Side-chain replacements in a minibinder against a BlaI/MecI/CopY family regulator

The starting design was an 85-residue helical minibinder that lay with its second, third and fourth helices against a BlaI/MecI/CopY family transcriptional regulator from Bacteroidota. Nothing here was measured: every structure and every effect on binding is a prediction.

Target sequence: MKPTESELEILQVLWANGPSTVRQVNEQLSQAKEVGYTTTLKLMQIMHEKGLLSRTEEGRYHIYQALIGEAETQQHLLDRFVDTAFRGSAMKLVMQALGNSKATPQELAALQRLIDNLNPENN

Starting binder sequence: HKLSPALRIELLERLLAILKEYSKGDPDFERDVNQLQEFFEEFLADGGAENDQDFEGLVQMIIAVAAEHNDAAYDKVKALVAAYQ

On binder helix 2, Asp32, Gln35 and Phe39 gathered around the target's Thr38. On helix 3, Met61 and Ala64 covered target Leu41, Glu68 formed a salt bridge with target Arg23, and the backbone of Ala67 hydrogen-bonded to target Arg60 and Tyr61. Asp71 and Tyr74 of helix 4 also met Arg60. Each step was made on the best design so far, called the template, and compared with it.

The first replacement, E41D, left the prediction about level. Neither glutamate nor the shorter aspartate made a lasting contact with the target from this helix 2 position, and the starting design remained the template.

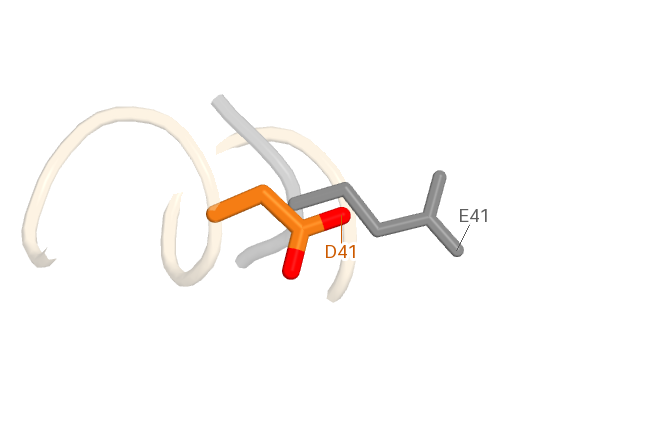
E41D, with the old side chain gray and the new one orange; target residues, blue in close-ups, are too distant to be drawn here. Throughout, dashed lines are the polar contacts of just the one model drawn; some don't hold up in repeat predictions, and the text doesn't count them.

A67M underperformed in silico. Ala67 had held its backbone against target Arg60 and Tyr61, whereas the methionine variant could not be placed reliably. Such a close approach may leave little room for a long side chain.

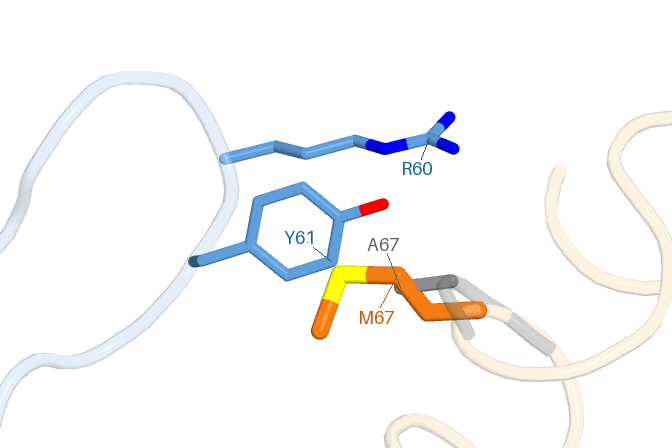
A67M beside target Arg60 and Tyr61.

L7Q and F39Y together came out ahead in the prediction, and both entered the template. Position 7, on helix 1, had no stable target contact before or after. Tyr39 lay against target Thr38 and Lys42 as phenylalanine had, adding a hydroxyl that may suit these polar neighbours. The backbone of binder Gly57 also gained a hydrogen bond to target Gln45. Neither replacement was tested alone, so the credit cannot be assigned.

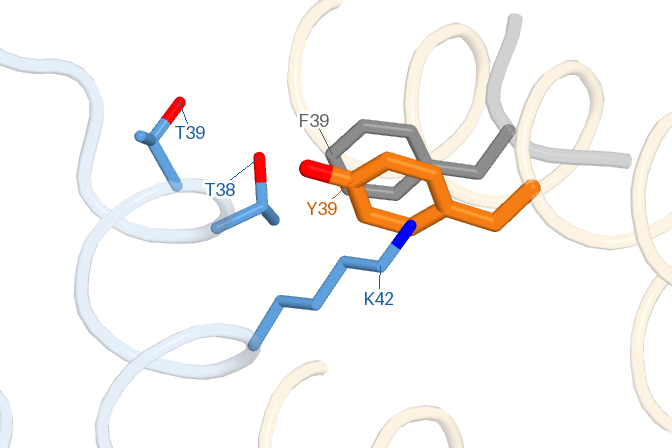
F39Y with target Thr38, Thr39 and Lys42.

With G57I and E68L, the modelled interaction became much weaker, and no dependable binding arrangement emerged. Leucine could not reproduce the salt bridge from Glu68 to target Arg23, while isoleucine added a branched side chain where Gly57 had approached target Gln45. Either change could have been responsible.

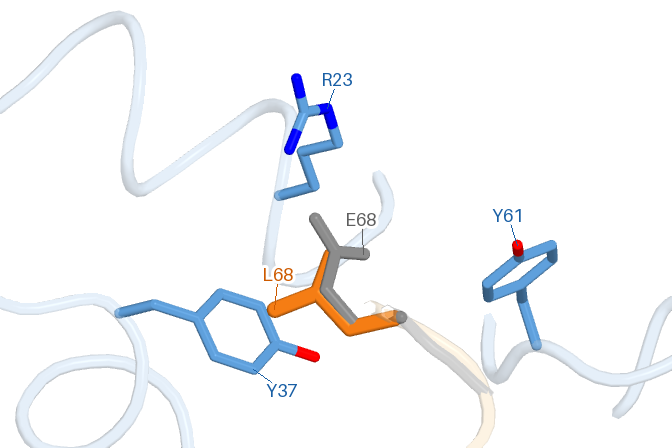
E68L laid onto the earlier design's pose, with target Arg23, Tyr37 and Tyr61.

The next step combined A67Q with Y74W and fell far behind in the prediction. Both original residues had rested against target Arg60, and the variant's position on the target was uncertain. Enlarging both may have crowded that site, though their effects were not separated.

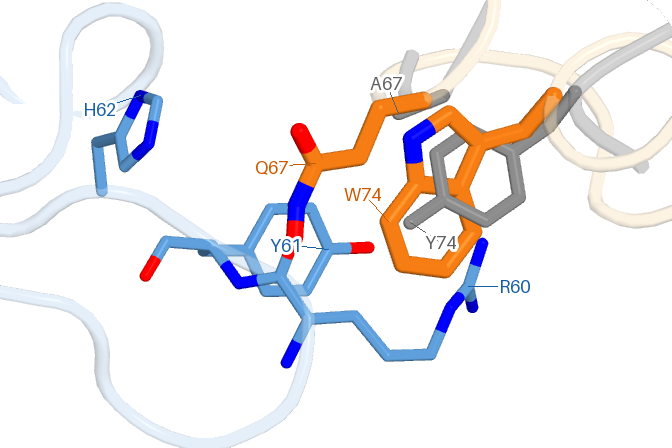
A67Q and Y74W near target Arg60, Tyr61 and His62.

Y39M was predicted to bind more weakly. The tyrosine had covered target Thr38 and Lys42, and methionine gave no well-defined complex. A broad, rigid ring probably fits the threonine methyl and the lysine's hydrocarbon stem better than a flexible chain does.

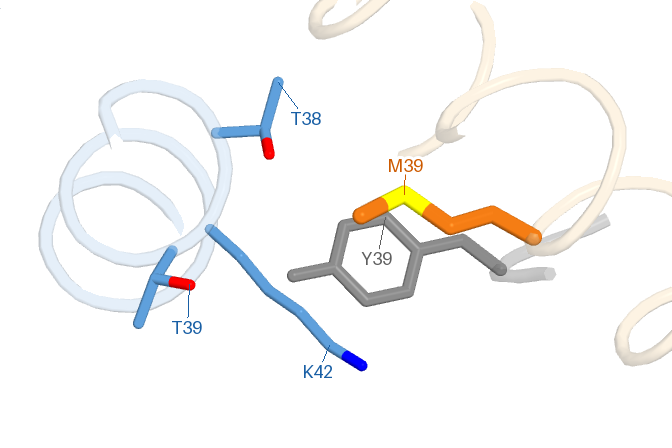
Y39M with target Thr38, Thr39 and Lys42.

Y74R underperformed by a wide margin in silico. The tyrosine had leaned on target Arg60, and the variant found no convincing fit. Aromatic rings pair well with arginine, whereas another positive charge there would likely be repelled.

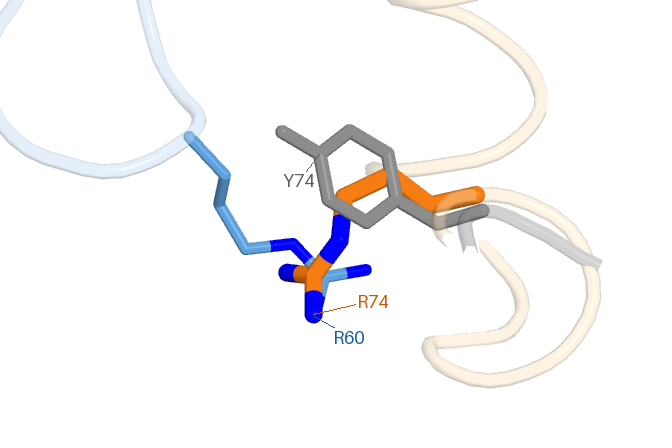
Y74R laid onto the earlier design's pose, beside target Arg60.

The modelled interaction weakened with D71F. Phenylalanine removed the charge through which Asp71 had paired with target Arg60, and the binder's placement became unreliable. A ring apparently could not stand in for that salt bridge.

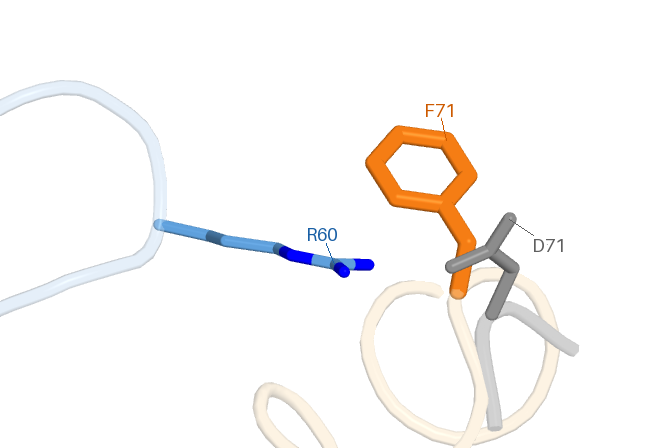
D71F beside target Arg60.

V65P was predicted to bind far more weakly. Val65 had only grazed target Tyr37, Thr38 and Leu41, so lost contacts hardly explain why the variant had no settled binding position. Proline lacks the backbone NH needed for helical hydrogen bonding, and it probably distorted helix 3, which carried much of the interface.

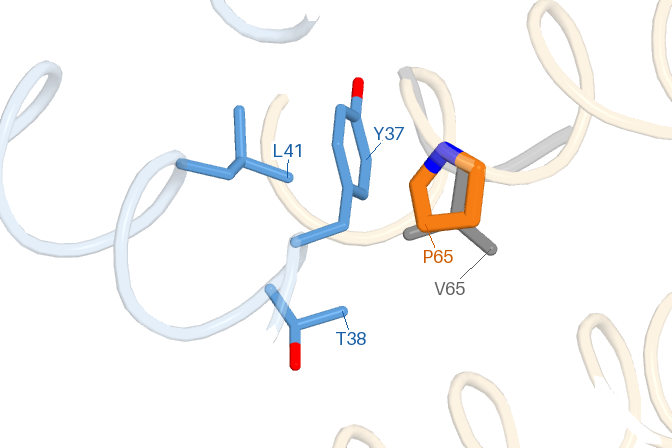
V65P laid onto the earlier design's pose, with target Tyr37, Thr38 and Leu41.

H69Y outperformed the template in silico and was carried forward. His69 had made no persistent contact, but Tyr69 hydrogen-bonded to target Arg23. The longer side chain seems to have brought a hydroxyl within reach of the arginine already held by binder Glu68.

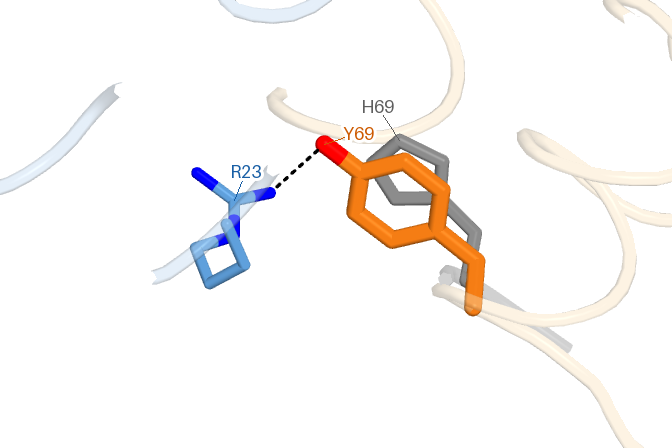
H69Y beside target Arg23.

G57R strengthened the modelled interaction and joined the template. Glycine had offered only a backbone hydrogen bond to target Gln45. Arginine instead lay along target Gln45 and Ile46 and formed a salt bridge with target Glu49. The added packing and charge pairing apparently outweighed the loss of that backbone bond and of a hydrogen bond from binder Gln53 to Glu49.

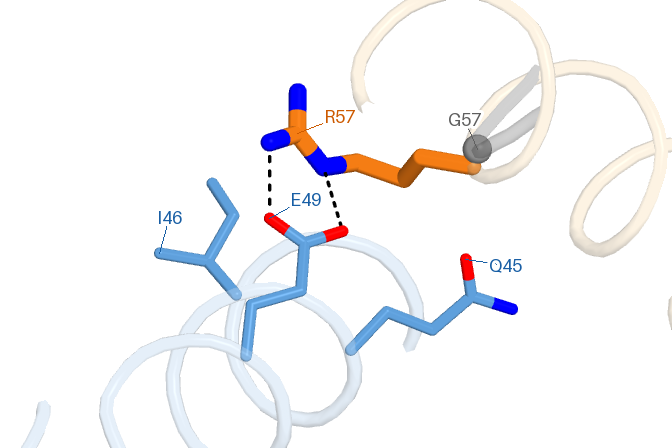
G57R with target Gln45, Ile46 and Glu49.

A67L paired with E68P came out far behind in the prediction. Leu67 still touched target Arg60 and Tyr61 but lacked the alanine's backbone hydrogen bond to Tyr61. Pro68 stayed against target Arg23, without the salt bridge or the contact with target Tyr37. A new backbone hydrogen bond from binder Ala64 to Tyr37 and a salt bridge from binder Asp75 to Arg60 did not compensate. Lost polar contacts and a strained helix are plausible causes, but neither replacement was isolated.

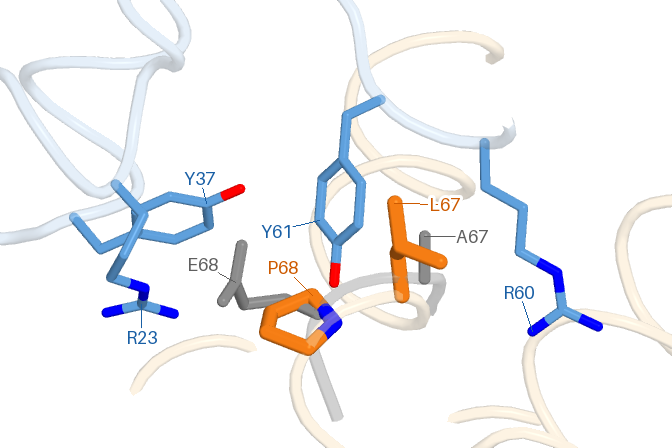
A67L and E68P with target Arg23, Tyr37, Arg60 and Tyr61.

D32E was predicted to bind more tightly and became part of the template. Asp32 had simply rested against target Tyr37 and Thr38. Glu32, a methylene longer, hydrogen-bonded to the backbone of both and to the Thr38 side chain. These residues begin a target helix, where free backbone NH groups welcome a carboxylate, so the extra reach probably let glutamate cap it. Binder Leu36 also settled against Thr38, and binder Val65 against Tyr37 and Thr38.

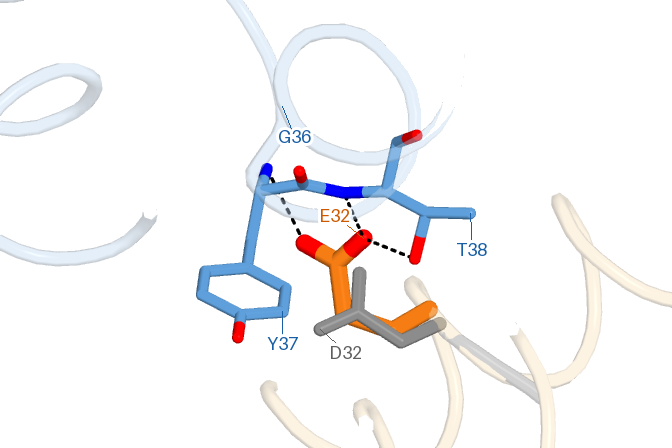
D32E with target Gly36, Tyr37 and Thr38.

After M61K, the modelled interaction was much weaker. Met61 had lain across target Leu41 and Lys42, and the lysine variant had no trustworthy placement. A positive charge was probably costly to bury against a leucine and beside another lysine.

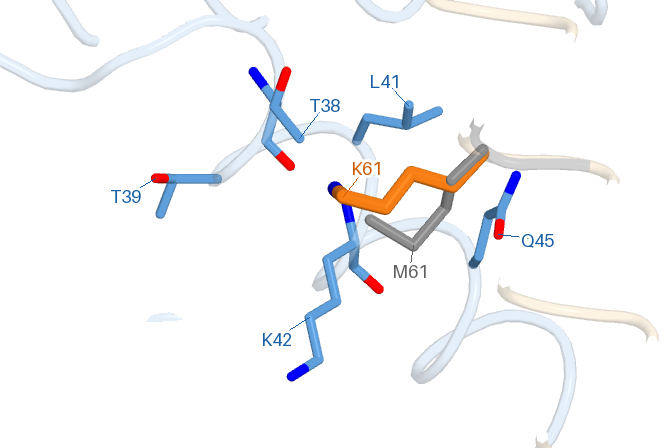
M61K laid onto the earlier design's pose, with target Thr38, Thr39, Leu41, Lys42 and Gln45.

Y74K heavily underperformed in silico. The tyrosine's contact with target Arg60 vanished, the lysine found no regular partner, and the binder sat differently on the target. As with arginine at this position, the cause may have been the missing ring, the added positive charge, or both.

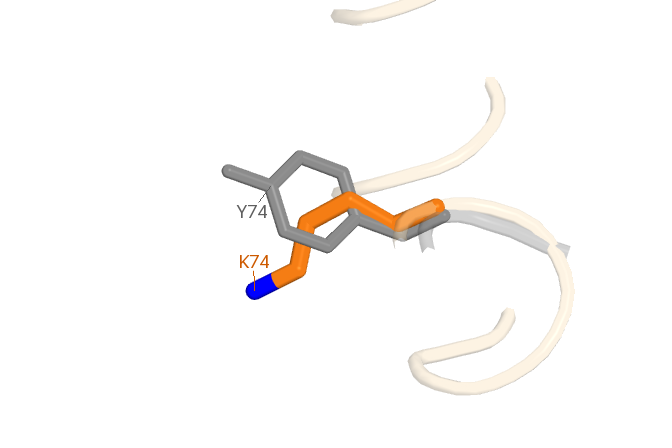
Y74K, with the old binder laid onto the new pose and no target residue near enough to be drawn.

L36Q came out behind in the prediction. Glutamine still touched target Thr38, as leucine had, but binder Val65 lost its contact with that residue. A polar amide may support the packing around the threonine less well than a nonpolar side chain.

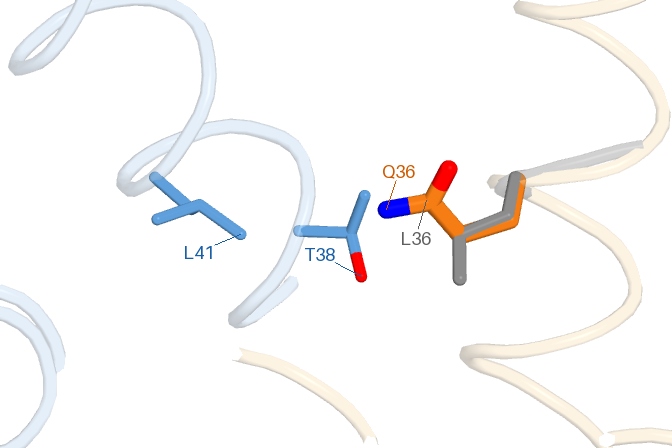
L36Q with target Thr38 and Leu41.

The best design overall carried L7Q, D32E, F39Y, G57R and H69Y. It far outperformed the starting design in silico, and its interface was predicted with confidence.

Final binder sequence: HKLSPAQRIELLERLLAILKEYSKGDPDFEREVNQLQEYFEEFLADGGAENDQDFERLVQMIIAVAAEYNDAAYDKVKALVAAYQ

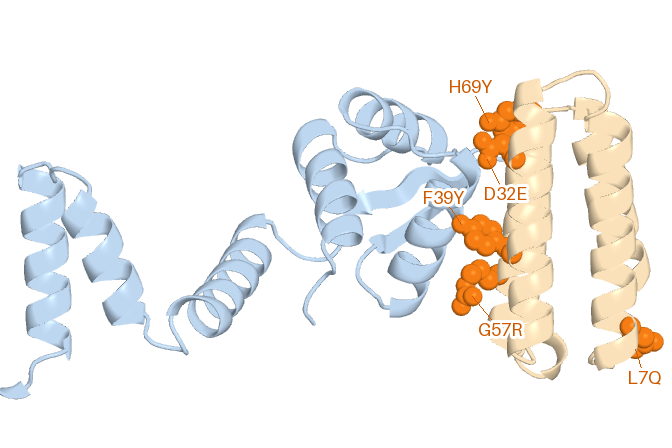
The whole final complex, with the target pale blue, the binder pale orange and the side chains that differ from the start as orange spheres.

For this target, the predictions favored a largely nonpolar centre bordered by matched polar groups. In the centre, binder Leu36, Met61, Ala64 and Val65, with an aromatic ring at position 39, covered target Tyr37, Thr38, Leu41 and Lys42. At the edges, side chains long enough to reach a partner did best: binder Glu32 for the backbone of target Tyr37 and Thr38, binder Arg57 for target Glu49, and binder Tyr69, alongside Glu68, for target Arg23. Target Arg60 was best served by a small alanine at binder position 67, an acid at 71 and a tyrosine at 74.

The predictions disfavored positive charge at binder positions 61 and 74, a polar amide at 36, and loss of the ring at 39 or the acid at 71. Every variant that enlarged Ala67, removed Glu68 or put proline into helix 3 also fell behind, although Glu68 was only ever replaced together with another residue.